# Tuning a minibinder against a Saprospiraceae DUF1569 protein

The starting design was a 64-residue minibinder with two helices joined by a long loop, modelled against a DUF1569 domain-containing protein from a Saprospiraceae bacterium.

Target: MTNKRNFLLTEFVSLLKTLDHKTKGEWGLMNPHQMVEHLTYSFMLANGKLKAEKLLSPEENIPKLQSWLLSPKLMKENIDNPLIPKTPPAPKHDNYQESIEKLYVEIQKMFEVYDQNPEVKILNPFYGDLDLEHNTNLLYKHCLHHLRQFGIQVEYVEG

Starting binder: QLLSAYEQLKALYTALVDQMEAFPGNYYSDDDEETEEEKKEIEKIYKETKKELEKEIKKYEKKQ

In silico complex, binder last:
């Protein structure tokens, strides 16, 4: 867990700062600024600031889905997801650096929540109740997915 | 910092859509060695979860 935690708290943020905030991704409709603000909500769900009300996945699928989170498999690229708005929301904050700082705060909060209560599980509507290991793996894979979206390849780290 | 009730619902909705984009049930990786049965199971999980998300999205749209 330490390797993925260190990546999310350090290298990931540094890599985001290298992107031109209005560049076009290899797929999807978001630019990096929109993507950073989009990921901020994913970390707010992961750290419990946004509370999911219920599980959306069939309960019988949860063991398999959680097993996938712990595997080294990566998220699919080039997804044409019809549920994503054709016009992504304009950035909420005026500049890209501010949006990165807000994201960093939510990443820190996720680890702080688990550091304060190591046994807590936080509901994800798709993956079920997630402990630190599962939530970290989910968000690590998700962050790698968006880095690849903008042409950044990172070697997968174990642990 | 607290968000308004409307902004919290919108933020949750956005996070759920993002999680769906990343959902592994559509395709794992280019180097996948999964059997045809495993691929069908993944597709089934994806379809079931997508239906539930669409229902939740429609609820939020009706509250507009």
């Amino acid at each position: 867990m330490t390797n993925k935690r260190n990546f999310l708290l350090t290298e990931f943020v540094s890599l985001l700062k290298t992107l031109d905030h209005k560049t076009k991704g290899e797929w999807g409709l978001m630019n990096p600024h929109q993507m950073v603000e989009h990921l901020t909500y994913s970390f707010m769900l992961a750290n419990g600031k946004l509370k999911a009300e219920k599980l959306l996945s069939p309960e019988e699928n949860i063991p398999k889905l959680q097993s996938w989170l712990l595997s080294p498999k990566l998220m699919k690229e080039n997804i044409d997801n019809p549920l994503i708005p054709k016009t992504p929301p304009a950035p909420k904050h005026d500049n890209y650096q501010e949006s990165i700082e807000k994201l960093y705060v939510e990443i820190q909060k996720m680890f702080e929540v688990y550091d304060q209560n190591p046994e807590v599980k936080i509901l994800n509507p798709f993956y079920g109740d997630l402990d630190l290991e599962h939530n970290t793996n989910l968000l690590y894979k998700h962050c790698l997915h968006h880095l690849r979206q903008f042409g950044i390849q990172v070697e997968y780290v174990e642990g | 910092q607290l968000l308004s009730a409307y902004e919290q619902l919108k933020a949750l909705y956005t996070a759920l859509v993002d999680q769906m984009e990343a959902f592994p049930g559509n395709y794992y990786s280019d180097d996948d060695e999964e059997t045809e049965e495993e691929k069908k199971e993944i597709e089934k999980i994806y379809k079931e979860t997508k239906k539930e998300l669409e229902k939740e999205i429609k609820k939020y749209e009706k509250k507009q």

Helix 1 lay along target H38, Y41, L45 and F126. The loop reached target W68, K73 and K76, and helix 2 ran back past target L65, L56 and L83. All structures and binding effects here were computed, and none was measured. Each mutant was built on, and compared with, the best design at that point, called the parent sequence.

## The loop and the helices flanking it

The first mutant combined Y27->S, E41->D, K50->M and E52->L. Binder Y27, K50 and E52 had touched target K76, L83 and L56 respectively, and E41 had a salt bridge to target K64. The predicted verdict was destabilizing for binding. No reliable pose emerged, so I couldn't single out a cause, and the parent sequence stayed.

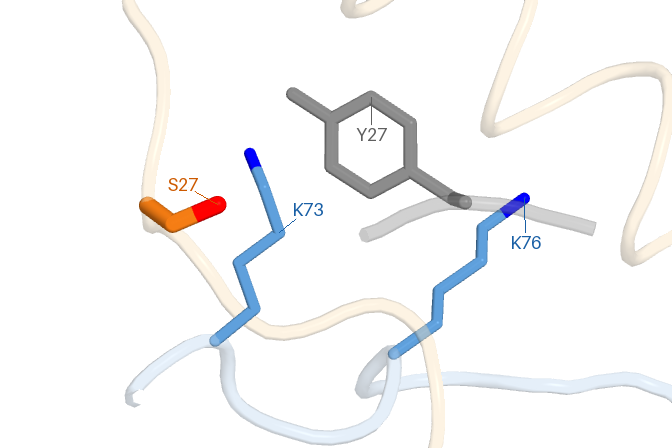
Y27->S near target K73 and K76, overlaid on the earlier pose, with the old side chain gray, the new one orange and target residues blue. Dashes in these pictures mark polar contacts in a single prediction; some don't hold up in repeat predictions, and the text doesn't count them.

Next came V17->T, A22->L and S29->E. Binder V17 had rested on target L83 and I84, A22 on target M75, and S29 had no steady partner. The modelled interface was plausibly more stable, and this became the parent sequence. T17 kept valine's packing and added a backbone hydrogen bond to target N81, while L22 extended to target H142 and H145. E29 found no lasting contact. Leucine probably filled space that alanine left empty, though it wasn't tested alone.

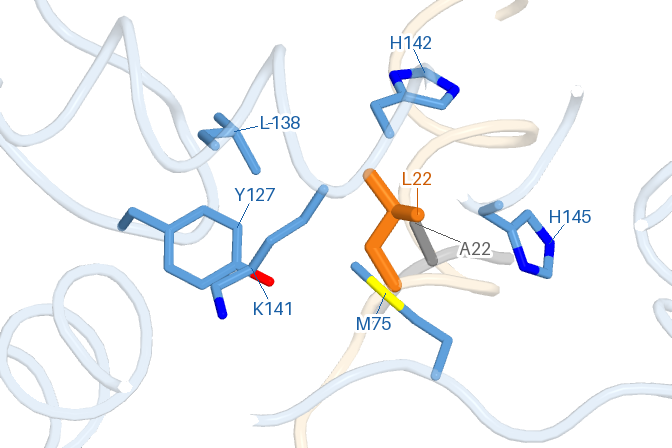
A22->L among target M75, H142 and H145.

A11->V, L16->W and Y27->E changed binder residues lying against target Y41/L50, P125/F126 and W68/M75 respectively. They rendered the binder less potent in the prediction and were dropped. The pose shifted: V11 lost target Y41, W16 traded target P125 for N81 and L83, and E27 only grazed target K76. Added bulk may have pushed helix 1 out of place.

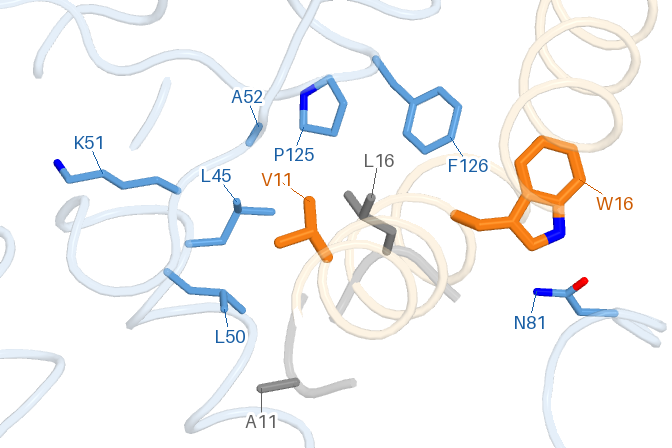
L16->W and A11->V with target L50, N81, P125 and F126.

M20->L was a lone substitution at a residue touching target F126. The mutant behaved as an improved binder in the model and was carried forward. L20 touched the same ring, and helix 2 actually lost some packing, so the contacts didn't explain the gain. Leucine's lower flexibility may have helped.

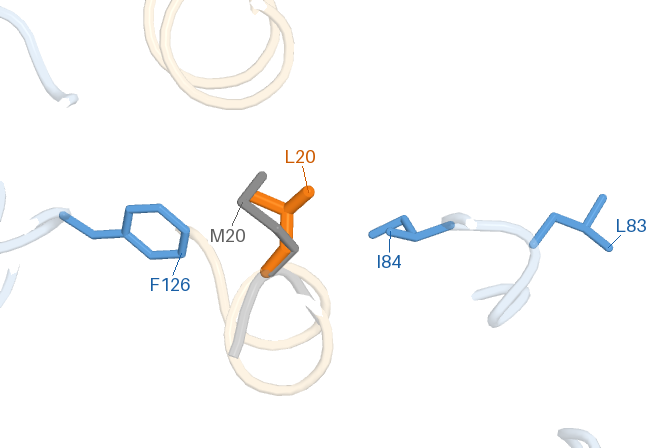
M20->L beside target L83, I84 and F126.

T14->Y, L22->Q and F23->L followed. Binder T14 had sat against target H38 and Y41, L22 against H142 and H145, and F23 against L65 and F126. I'd call this set a heavy loser for predicted binding, and it wasn't kept. Y14 moved to target P85 and P89, Q22 left the histidines for target M75 and the K76 backbone, and L23 touched target Y127. Displacing 14 and making 22 polar were both plausible costs.

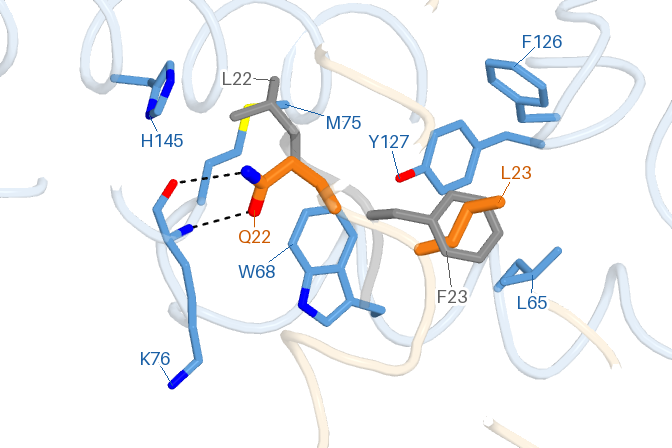
L22->Q and F23->L with target M75, K76, F126 and Y127.

Another mutant carried L12->F, F23->R, Y27->K and E56->Q. Binder L12 had contacted target L45, F23 target L65 and F126, and Y27 target W68 and L74, while E56 paired with target K54. It was predicted to stick far worse than the parent sequence, which stayed. The model couldn't place it with confidence. Putting two positive charges against hydrophobic surface and removing a salt bridge could each have hurt.

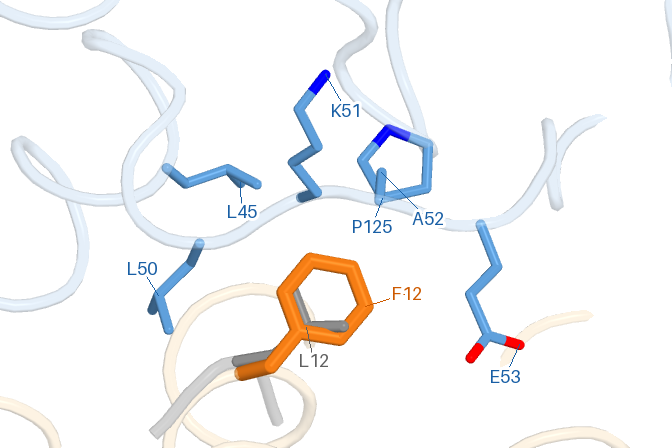
L12->F near target L45, L50 and P125.

## Helix 1 and the surface around target H38 and F126

D18->F came with N26->Y and E29->D. Binder D18 had hydrogen-bonded to target H142 and H146, N26 had no stable contact, and E29 brushed target E77. The computed effect was destabilizing for binding, so the mutant was discarded. F18 packed widely, including on target M30, H38 and I84, but the pose moved and binder T14 lost target H38 and Y41. Y26 and D29 held nothing steadily. The ring's packing apparently didn't repay the lost hydrogen bonds and the displacement.

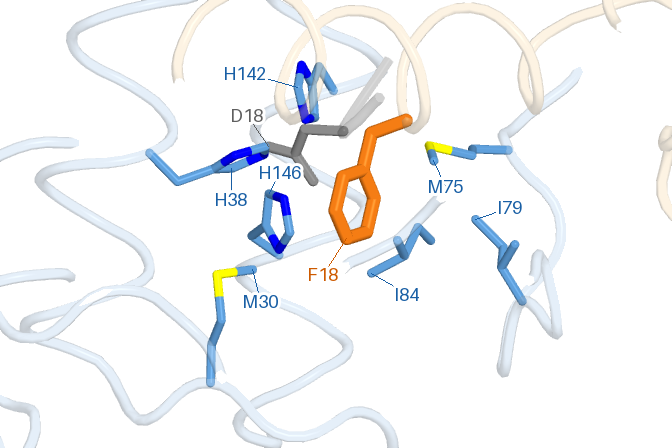
D18->F among target M30, H38, H142 and H146.

A15->Y, L16->K and E52->Y replaced binder residues touching target Y41, P125/F126 and L56 respectively. The predicted interface was much less stable, and none was kept. With no trustworthy pose, I could only suspect crowding at 15 and a buried charge at 16.

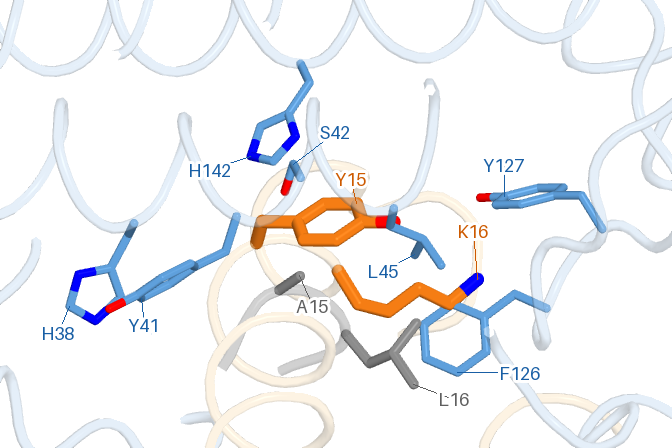
A15->Y and L16->K, overlaid on the earlier pose, near target Y41, L45 and F126.

Then came L12->M, L16->E and K59->Q. Binder L12 had touched target L45, L16 target P125 and F126, and K59 lay near the like-charged target K54. These rendered the binder far less potent in the model and were also set aside. Again no pose was dependable. Mutants with either charge at 16 had now fared badly, consistent with a nonpolar site, although other substitutions accompanied both.

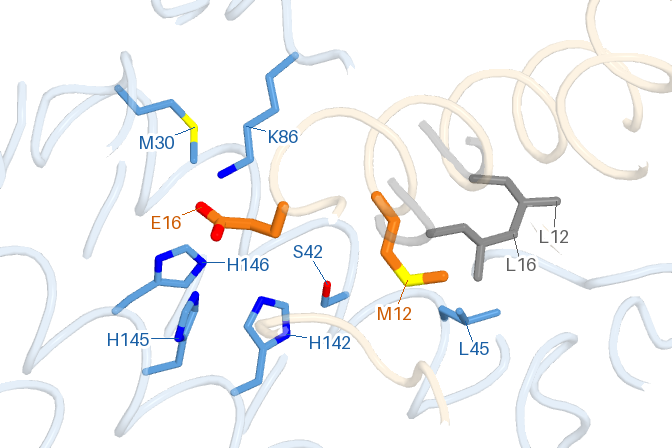
L16->E and L12->M, overlaid on the earlier pose, with target S42, L45 and H142.

L9->K, F23->L, G25->A and I42->A arrived together. Of the old residues, only F23 had steady contacts, with target L65 and F126. This mutant behaved as an improved binder computationally and became the parent sequence. K9 formed a salt bridge to target E53, L23 lay on target F126 and Y127, A42 met target W68, and A25 skimmed target K76. Binder D18 also switched its hydrogen bonding from target H142 and H146 to H38. The salt bridge was an attractive explanation, but wasn't isolated. F23->L had now appeared in both a gain and a large loss, so its companions evidently mattered.

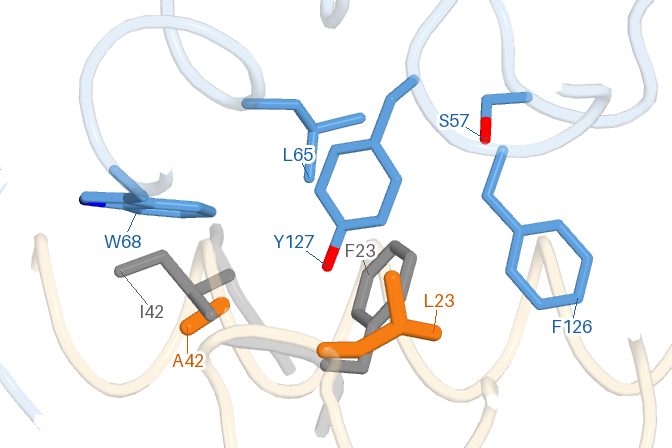
F23->L and I42->A with target L65, W68, F126 and Y127.

The next set was L16->I, D18->Y and N26->Y. Binder L16 had packed against target P125 and F126, D18 hydrogen-bonded to target H38, and N26 touched target I79 and bonded to K76 backbone to backbone. I'd call it a predicted loser, and the parent sequence stayed. I16 and Y26 preserved those contacts, whereas Y18 gave up the hydrogen bond and packed on target H38, Y41 and I84. As with F18, binder T14 lost target H38, suggesting that a ring at 18 disturbed its neighbors.

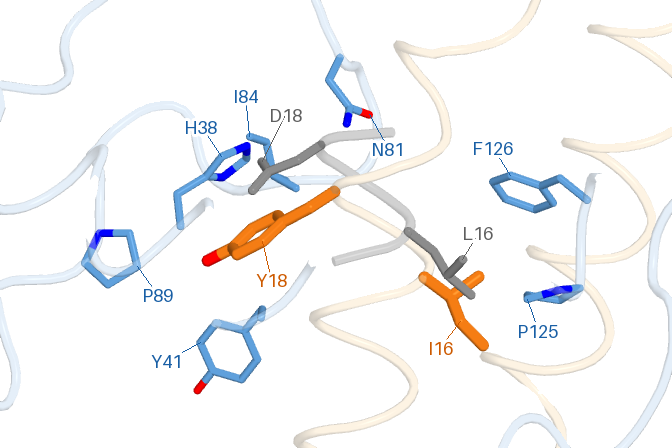
D18->Y and L16->I with target H38, Y41, I84 and F126.

## Contacts around target W68 and S57

Y27->H was tried alone. The tyrosine had touched target W68, K73 and M75 and hydrogen-bonded to the W68 backbone. The mutant was expected to stick about as well as the parent sequence and wasn't adopted. H27 kept the W68 and K73 packing but lost the rest, so that hydrogen bond seemed dispensable.

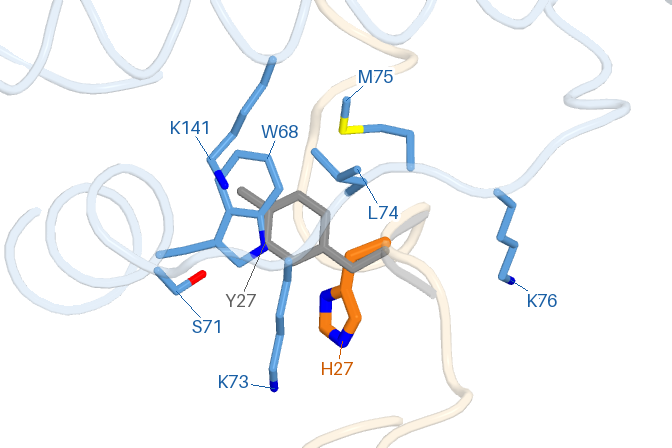
Y27->H beside target W68, K73 and M75.

L3->M, Y27->S and E34->Y came next. Binder L3 had grazed target M44, Y27 had those same contacts around target W68, and E34 formed a salt bridge with target K73. The predicted verdict was stabilizing for binding, and all three were carried forward. M3 still hardly touched, S27 retained only target W68, and Y34 packed on target K73. Elsewhere, binder L22 gained target K141 and binder E41 paired with target K64. Since Y27->S had also been in the first, weaker mutant, serine looked tolerated in this setting without clearly being the cause.

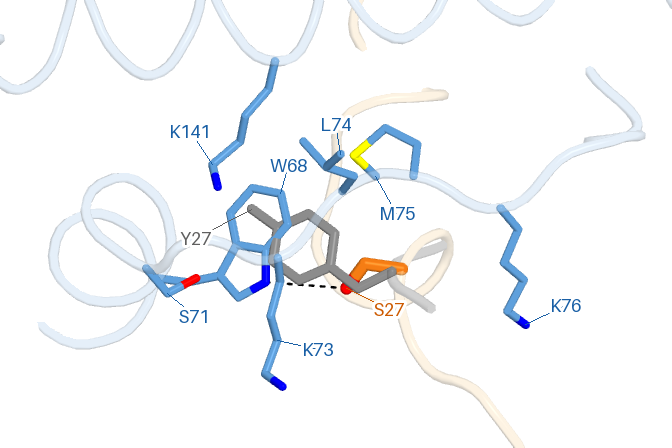
Y27->S with target W68, K73 and M75.

T49->V removed a hydroxyl from a residue that had hydrogen-bonded to target S57 and packed on S57 and F126. The modelled interface was plausibly as stable as before, so threonine stayed. Valine, nearly the same shape, kept both packing contacts, suggesting that fit mattered more than the hydrogen bond.

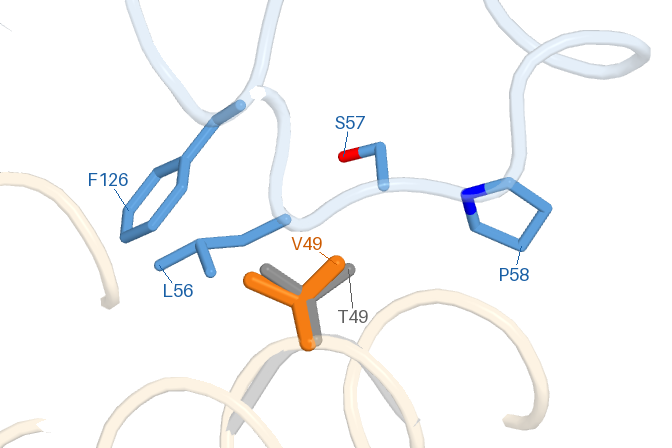
T49->V between target S57 and F126.

## The helix faces against target Y41, L45 and F126

A15->L enlarged a residue resting on target Y41. By itself it rendered the binder far less potent in the prediction, and it was rejected. L15 added target S42 and L45, but binder T14 lost target H38 and Y41, and binder A11 lost target L50. Leucine probably wedged the helix away, which would also fit the earlier mutant carrying Y15.

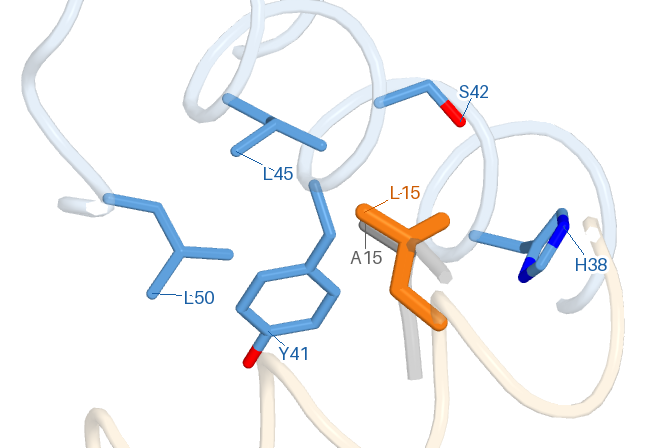
A15->L against target Y41, S42 and L45.

L12->K, I45->F and E52->M altered binder residues touching target L45, N61/L65 and L56 respectively. The mutant behaved as a compromised binder in the model and wasn't kept. K12 retained target L45 and gained a salt bridge to target E53 and a bond to the K51 backbone. F45 moved to target L56, S57, P58 and F126, and M52 stayed on target L56. Meanwhile binder T14 lost its packing and T17 its hydrogen bond, which may have outweighed the additions.

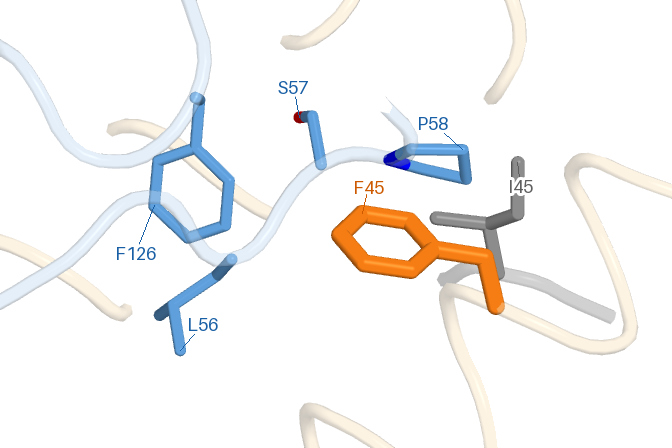
I45->F with target L56, S57, P58 and F126, the old binder overlaid on the new pose.

L20->M and L23->F restored starting residues, alongside L22->N. Binder L20 had touched target L83 and F126, and L23 target F126 and Y127. L22 had contacted target M75, L138, K141 and H142, with a backbone hydrogen bond to Y127. I'd call this a major predicted loser, and the leucines stayed. M20 lost target L83, N22 touched only target H142 and H145, and F23 added target L65. As with Q22, a polar amide probably suited the site poorly, and M20 had already trailed leucine on its own.

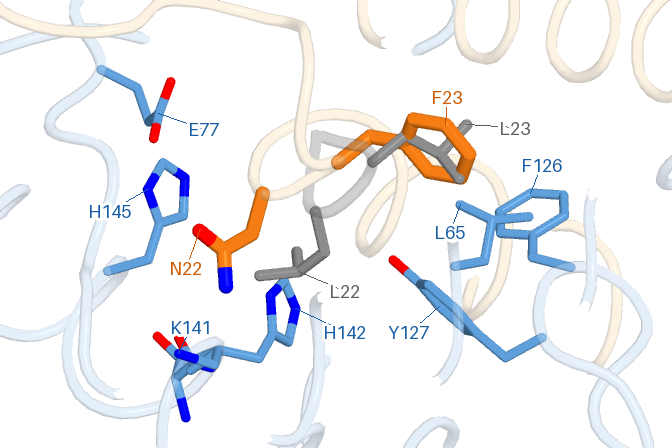
L22->N and L23->F with target L65, F126, H142 and H145.

L12->I, L20->R and E41->D changed the binder's contacts with target L45, L83/F126 and K64 respectively. The mutant was predicted to stick far worse than the parent sequence and was dropped. I12 moved from target L45 to L50, and the shorter D41 lost the salt bridge. R20 kept leucine's partners, but placing a charge against those nonpolar side chains was probably costly.

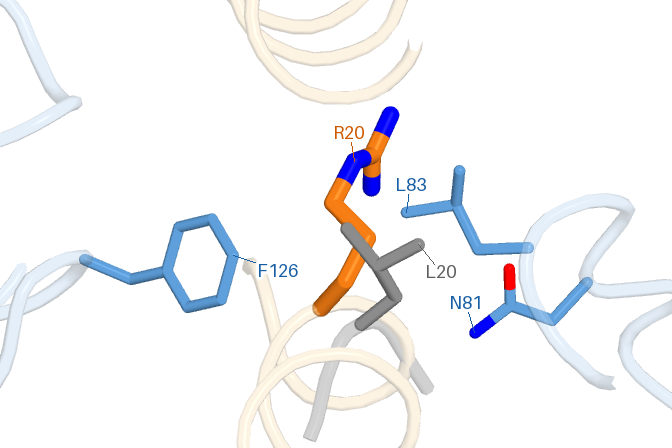
L20->R near target N81, L83 and F126.

## The whole interface

The best design was the mutant that introduced L3->M, Y27->S and E34->Y. It also inherited L9->K, V17->T, M20->L, A22->L, F23->L, G25->A, S29->E and I42->A. Its modelled interface was confident, and its predicted binding was far better than the starting design's.

Final binder: QLMSAYEQKKALYTALTDQLELLPANSYEDDDEYTEEEKKEAEKIYKETKKELEKEIKKYEKKQ

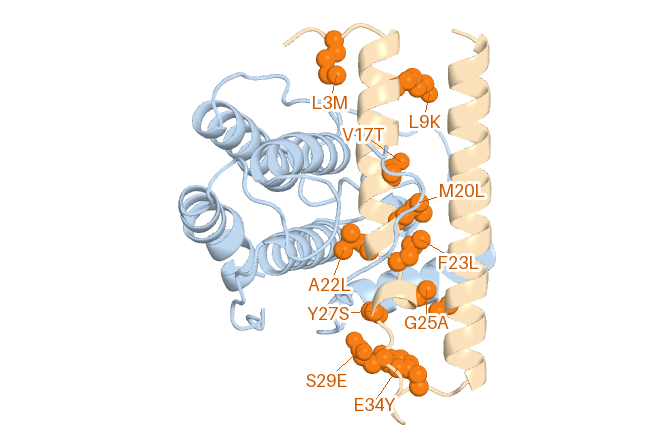
The final complex, with the target pale blue, the binder pale orange and side chains that differ from the start as orange spheres.

The predictions favored a close-lying helix 1 with leucines at binder 16, 20 and 23 around target F126, another at 22 against target M75, L138 and H142, and one at 12 on target L45. They favored small residues facing target Y41 and H38: alanine at 11 and 15, threonine at 14 and aspartate at 18. The evidence was firmest for L20 and A15, which were tested singly, while the rest came from grouped substitutions.

Around that core, the best model paired binder K9, E41 and E56 with target E53, K64 and K54. Binder 27 and 49 could give up their hydrogen bonds at little predicted cost. The predictions argued against bulk at 15, rings at 14 or 18, charge at 16 or 20, and polar amides at 22, especially where new contacts came at the price of binder T14's seat on target H38 and Y41.